# Substitutions in a minibinder against ribosome modulation factor

The target was ribosome modulation factor from Rhodanobacter.

Target sequence: MVKESPMQYPLQAWIEGHYARDCGEPREKCPYAHGSTMALAWYGGWSNRDQLDAAKDPAAETGD

Starting binder sequence: PSARERARRRLEIYRRLFREAEELERLAWEEAERRGGSPYDALEALAEILAIIFGKASSSAMIFRLMRRLRRILKSGDPNWVETARRVIARELA

A model of the two together, with the target as the first chain:
């Protein structure tokens, strides 16, 4: 049901941005429309990839 | 930590985020059904809120915290959870 549109969910866009940064793609290569909610999430993923590599994120370790 | 350990940590983060997002989708769908509203409108609102969280939260810790706050709002049965969530999350991100 809700899983039929995983590409519409911002987590998927976030992961795509994170992966794009791993592949060395610049922020300007975002595939989503400027100003869209998917673009926002993609940029967040692109930036967050740097944070994960540079700093340890203890909340992820705790599992909540 | 080695590059392999860092990759494993990232995969764990992704899996947990995906699981939390699925739970939020279920809760938003159920809330819309209880009110006789459109589940698709609820999921669209949820997607917009999640995009803000993912795009503006400064760390994975903040992402998890904000998703938990959103889950609590949805579980509370707040009939105006979209507006409540937008207000709470914007305050946390300020």
């Amino acid at each position: 049901m809700v899983k039929e549109s995983p590409m519409q969910y911002p987590l998927q866009a976030w992961i795509e941005g994170h992966y794009a940064r791993d592949c060395g793609e610049p922020r300007e290569k975002c595939p989503y429309a400027h100003g869209s909610t998917m673009a926002l999430a993609w940029y967040g993923g692109w930036s967050n990839r740097d944070q994960l590599d540079a700093a340890k994120d203890p909340a992820a370790e705790t599992g909540d | 930590p080695s590059a392999r350990e860092r990759a494993r940590r990232r995969l764990e983060i992704y899996r947990r985020l995906f699981r939390e997002a699925e739970e939020l989708e279920r809760l938003a769908w159920e809330e819309a059904e209880r009110r006789g509203g459109s589940p698709y409108d609820a999921l669209e609102a949820l997607a917009e809120i999640l995009a803000i969280i993912f795009g503006k939260a400064s760390s994975s810790a903040m992402i998890f915290r904000l998703m938990r706050r959103l889950r609590r709002i949805l579980k509370s049965g707040d009939p105006n959870w979209v507006e409540t969530a937008r207000r709470v999350i914007a305050r946390e991100l300020a």

All structures and effects on binding described here were computed, not measured.

## 1. Ala51

Versus the starting design, the mutant with methionine in place of Ala51 was predicted to bind worse. The alanine, in the binder's second helix, had rested against target Pro10 and Thr37. The mutant could not be placed reliably on the target, possibly because the longer side chain lacked room.

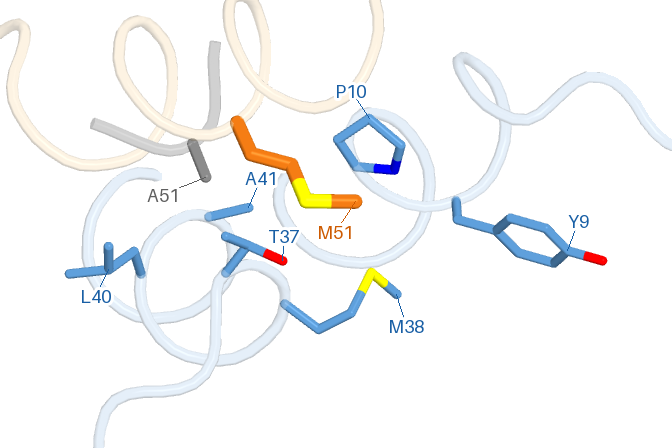
Methionine (orange) in place of binder Ala51 (gray), with target residues in blue, including Pro10, Thr37 and Leu40. Dashes in these pictures mark polar contacts in a single prediction; some don't hold up in repeat predictions, and the text doesn't count them.

## 2. Leu43 and Phe54

The binder was altered with glycine in place of Leu43 and leucine in place of Phe54. Its predicted grip tightened greatly, and this mutant became the current lead.

Both sites lay in the second helix. Leu43 had made no stable contact, and the glycine only grazed target Pro6 and Met7. Leu54 kept the phenylalanine's target partners: Pro10, Leu11, Trp14 and Ala41. Binder Tyr40 and Glu44 now met target Pro6, and binder Leu50 met target Leu11. Smaller side chains may have let the helix settle closer, though neither substitution was tested alone.

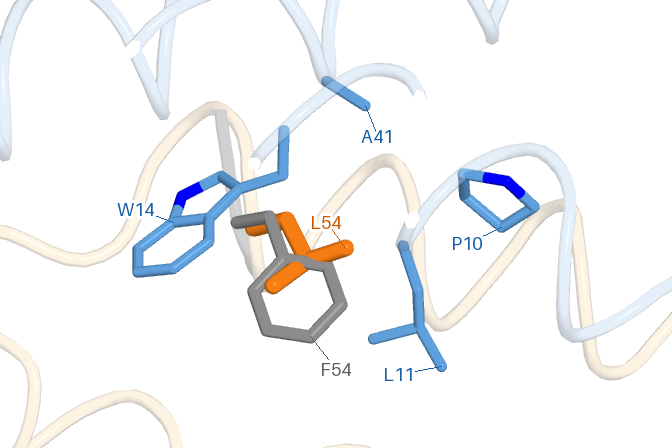
Leucine in place of binder Phe54, with target Pro10, Leu11, Trp14 and Ala41.

## 3. Leu17 and Ser60

The binder bearing lysine in place of Leu17 and proline in place of Ser60 was predicted to stick less well than the current lead. Leu17, in the first helix, had leaned on target Trp14, whereas lysine found no lasting partner. In the third helix, proline touched target Asn48 but lost serine's hydrogen bond to it. The binder shifted, and its Tyr14 lost a hydrogen bond to target His18. Either substitution could have been responsible.

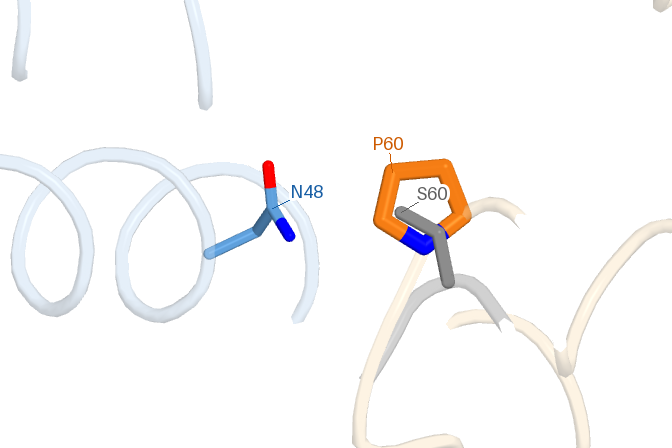
Proline in place of binder Ser60, with target Asn48.

## 4. Leu17 and Ala21

With isoleucine in place of Leu17 and leucine in place of Ala21, the mutant was modelled as a far inferior binder. On the first helix, Leu17 had contacted target Trp14, while Ala21 had just brushed target Met7 and Leu11. No dependable binding arrangement emerged, so crowding of this hydrophobic face remained only a possible explanation.

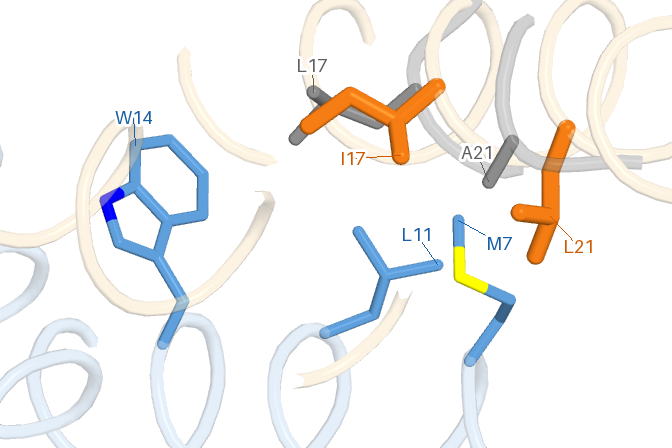
Isoleucine in place of binder Leu17 and leucine in place of Ala21, overlaid on the earlier pose with target Met7, Leu11 and Trp14.

## 5. Leu54

Versus the current lead, the mutant with lysine in place of Leu54 was predicted to bind far worse. The leucine had nestled among target Pro10, Leu11, Trp14 and Ala41. The mutant's position was uncertain, but burying a charge among these nonpolar groups was probably costly.

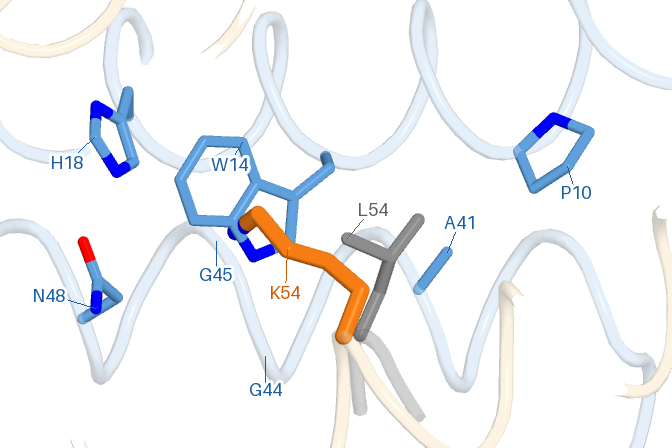
Lysine in place of binder Leu54, overlaid on the earlier pose with target residues including Pro10, Trp14 and Ala41.

## 6. Phe18 and Ser60

The binder received methionine in place of Phe18 and leucine in place of Ser60. Its computed grip stayed about as it was, and the current lead was retained. In the first helix, methionine preserved the contact with target Leu11 but not Ile15. Leu60 traded the hydrogen bond to target Asn48 for packing against target Trp14. Hydrophobic gains and losses may have cancelled.

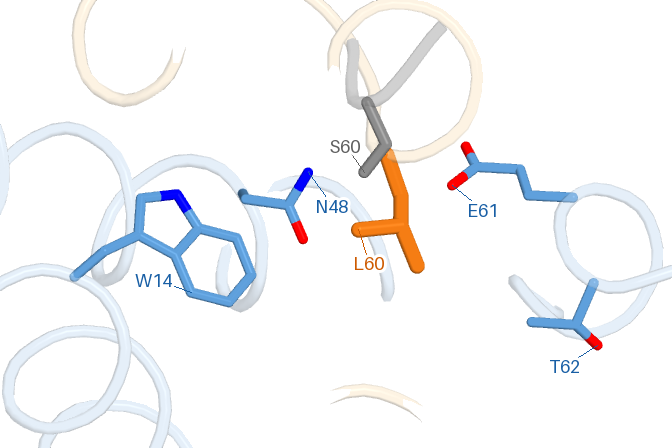
Leucine in place of binder Ser60, with target residues including Trp14 and Asn48.

## 7. Pro1 and Ala51

The binder bearing tyrosine in place of Pro1 and tryptophan in place of Ala51 was expected to stick far worse than the current lead. The terminal tyrosine merely skimmed target Leu52 and Ala55. Tryptophan reached beyond alanine's partner, target Thr37, to Pro10 and Leu40. However, the binder moved, and its Ala47, Ile52 and Leu54 lost target Pro10, Leu40 and Ala41, respectively. As with methionine earlier, bulk at position 51 seemed poorly tolerated.

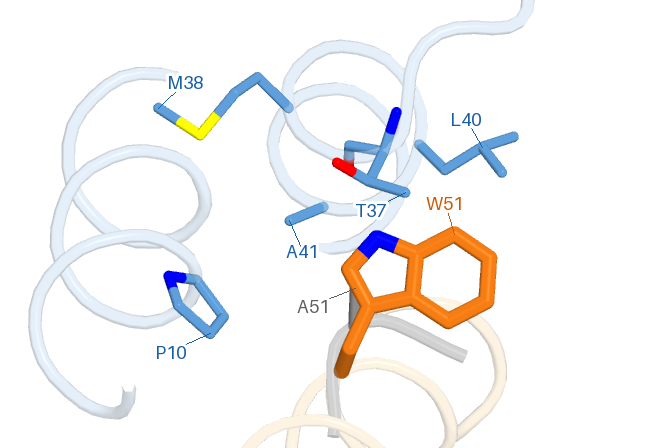
Tryptophan in place of binder Ala51, with target residues including Pro10, Thr37 and Leu40.

## 8. Glu12

With arginine installed in place of Glu12, the mutant was predicted to be a superior binder and became the current lead. Neither residue at this first-helix site held a steady contact with the target. Binder Arg10 no longer sat near the like charge of target Arg49, which may have eased repulsion indirectly.

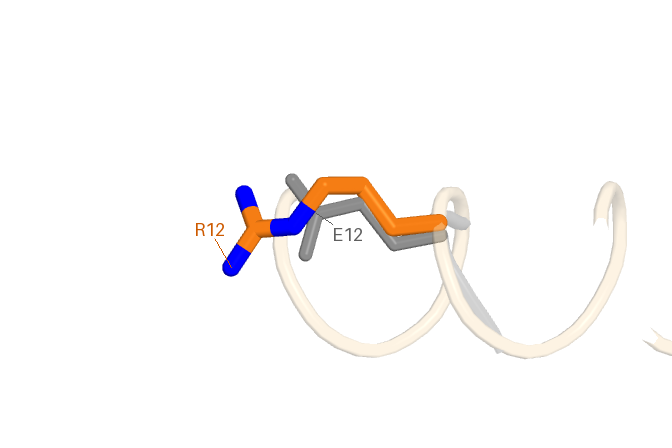
Arginine in place of binder Glu12, with the old binder overlaid on the new pose and no target residue near enough to draw.

## 9. Ile13

Against the current lead, histidine in place of Ile13 gave weaker predicted binding. This first-helix position switched its contact from target Asp50 to Leu52. Hydrogen bonds formed elsewhere, but binder Arg6 approached target Arg49, and binder Leu54 lost target Ala41. Repulsion and lost packing perhaps outweighed the new bonds.

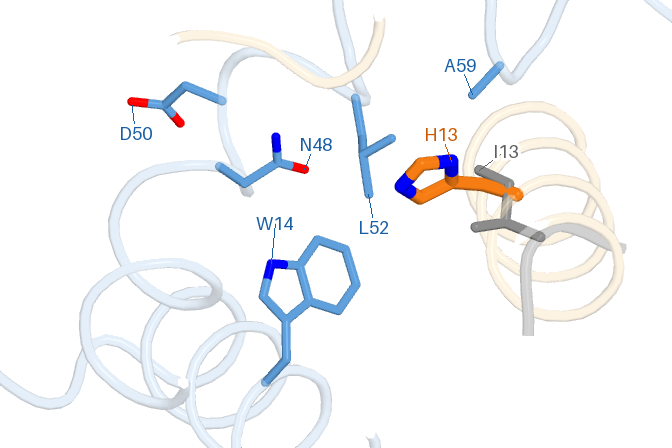
Histidine in place of binder Ile13, with target residues including Trp14, Asp50 and Leu52.

## 10. Ala28 and Ser60

The binder was given threonine in place of Ala28 and isoleucine in place of Ser60. Its modelled grip loosened. Position 28, in the first helix, stayed out of the interface. Ser60 had hydrogen-bonded to target Asp50 in the current lead; isoleucine instead lay against target Trp14, Gln51, Leu52 and Ala55. The added packing may not have repaid the lost bond, although the threonine could also have mattered.

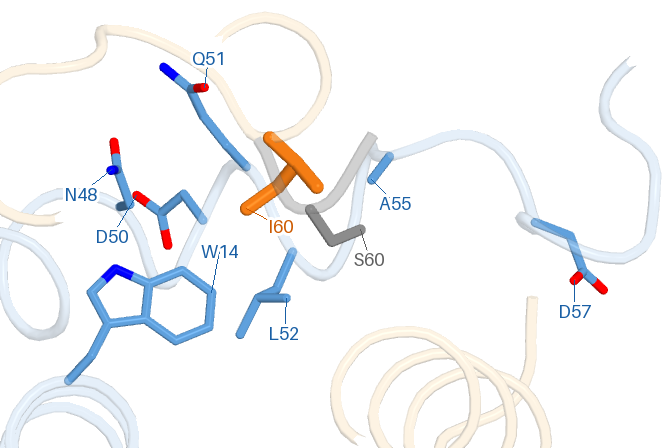
Isoleucine in place of binder Ser60, with target residues including Trp14, Asp50, Gln51 and Leu52.

## 11. Arg10 and Ala47

The binder carrying glutamate in place of Arg10 and isoleucine in place of Ala47 was predicted to stick much less well than the current lead. The charge reversal removed a first-helix salt bridge to target Asp22, leaving glutamate against target Leu52. In the second helix, alanine had fitted against target Pro6, Met7 and Pro10, but the bulkier isoleucine lost Met7. The effects of charge and size could not be separated.

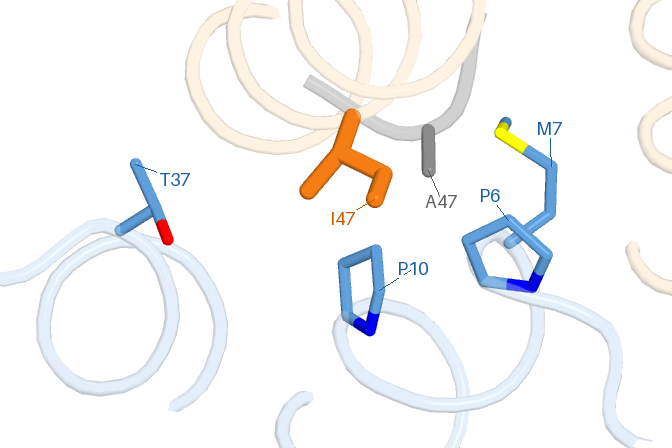
Isoleucine in place of binder Ala47, with target Pro6, Met7, Pro10 and Thr37.

## 12. Ala45

With glutamate in place of Ala45, the mutant was computed to be a stronger binder and became the current lead. This second-helix site had no consistent target contact before or after. Elsewhere, binder Arg6 gained a salt bridge to target Asp22, and the backbone of binder Ser58 hydrogen-bonded to that of target Arg49. These could have explained the gain, but how the glutamate encouraged them was unclear.

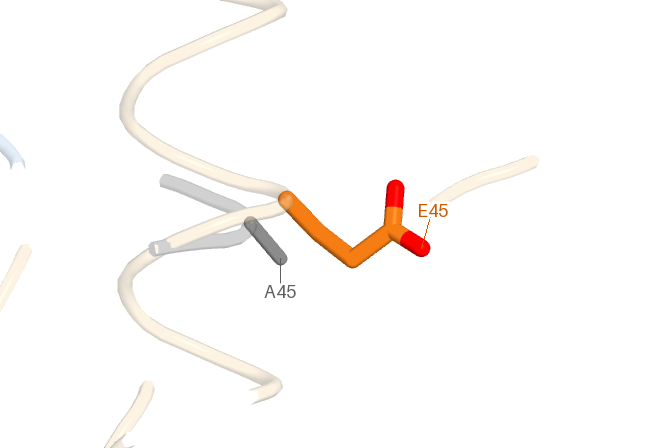
Glutamate in place of binder Ala45, with no target residue near enough to draw.

## 13. Arg6

Versus the current lead, the mutant with histidine in place of Arg6 was predicted to bind worse. Shorter and mostly uncharged, histidine lost the first-helix salt bridge to target Asp22 and found no replacement. The binder repositioned, losing hydrogen bonds to target Arg49 and Asp50, which suggested that the arginine had helped anchor it.

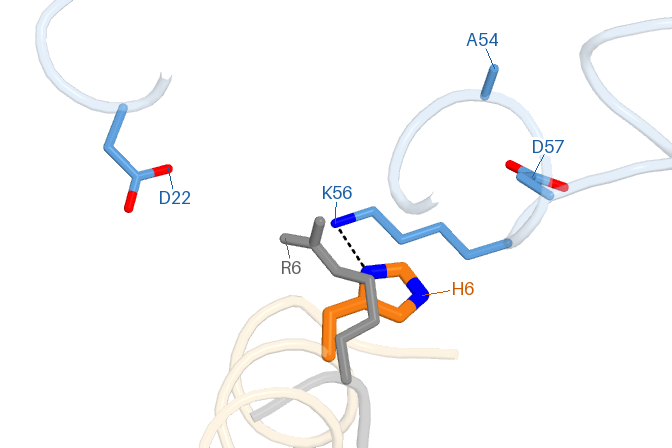
Histidine in place of binder Arg6, with target Asp22, Ala54, Lys56 and Asp57.

## 14. Glu25 and Leu54

The binder was altered with isoleucine in place of Glu25 and methionine in place of Leu54. Its predicted grip loosened sharply. Glu25, in the first helix, had touched target Met7 and hydrogen-bonded to target Ser5, a bond isoleucine's side chain could not make. Leu54 had fitted against target Pro10, Leu11 and Trp14. Without a trustworthy model of the complex, the cause stayed unresolved.

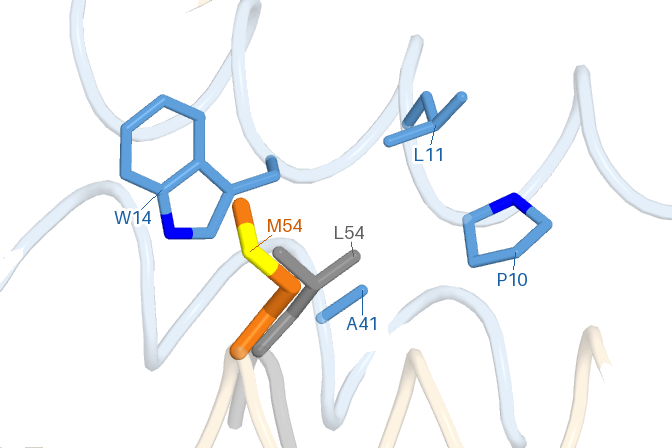
Methionine in place of binder Leu54, overlaid on the earlier pose with target Pro10, Leu11, Trp14 and Ala41.

## 15. Leu46

The binder bearing alanine in place of Leu46 was expected to stick worse than the current lead. This second-helix site still touched target Met7, as binder Ala21 and Leu24 now did too. However, binder Arg6 lost its salt bridge and Ser58 its backbone hydrogen bond. Repacking around the smaller side chain may have disturbed those distant contacts.

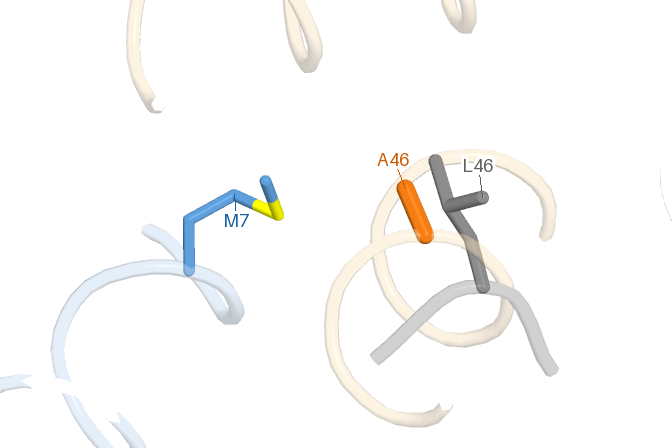
Alanine in place of binder Leu46, with target Met7.

## 16. Glu44 and Leu46

With aspartate in place of Glu44 and histidine in place of Leu46, the mutant was predicted to be a far poorer binder. The shorter aspartate no longer reached target Pro6, while histidine set a polar ring against target Met7. The binder shifted, its Tyr40 leaving target Pro6 and its Ala47 leaving target Met7. Together, the substitutions apparently unseated this end of the second helix.

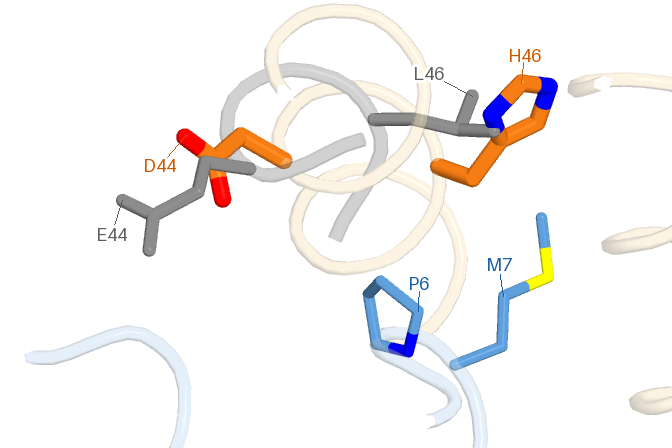
Aspartate in place of binder Glu44 and histidine in place of Leu46, with target Pro6 and Met7.

## The resulting design

Mutant 12 was the best overall, with far better predicted binding than the start and a confidently modelled interface. It carried arginine in place of Glu12, glycine in place of Leu43, glutamate in place of Ala45 and leucine in place of Phe54.

Final binder sequence: PSARERARRRLRIYRRLFREAEELERLAWEEAERRGGSPYDAGEELAEILAIILGKASSSAMIFRLMRRLRRILKSGDPNWVETARRVIARELA

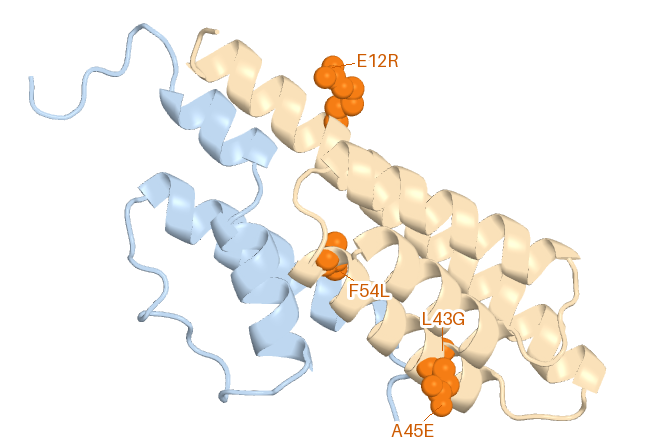
The final complex, with the target pale blue, the binder pale orange and side chains that differ from the start as orange spheres.

## What the predictions favored

The predictions favored a close-fitting hydrophobic face against target Pro6, Met7, Pro10, Leu11, Trp14 and Ile15. Binder Ile13, Leu17, Leu46, Leu50, Leu54 and Ile63 supplied aliphatic side chains, and Tyr14, Phe18 and Tyr40 supplied rings. Small residues appeared to suit binder positions 47 and 51, and Gly43 and Leu54 helped when introduced together.

Around that face, the favored design held target Asp22 with Arg6 and Arg10. Binder Tyr14, Glu25, Ser58 and Ser60 hydrogen-bonded to target His18, Ser5, Arg49 and Asp50, respectively. Binder Arg12 and Glu45 improved predicted binding without steady contacts of their own.

The clearest things to avoid in the binder were lysine at position 54, added bulk at 51, trimming Leu46 to alanine, and histidine at 6 or 13. Changes at positions 10, 17, 21, 25, 44 and 47 also fared badly in the predictions, but only in paired substitutions, so their individual costs remained uncertain.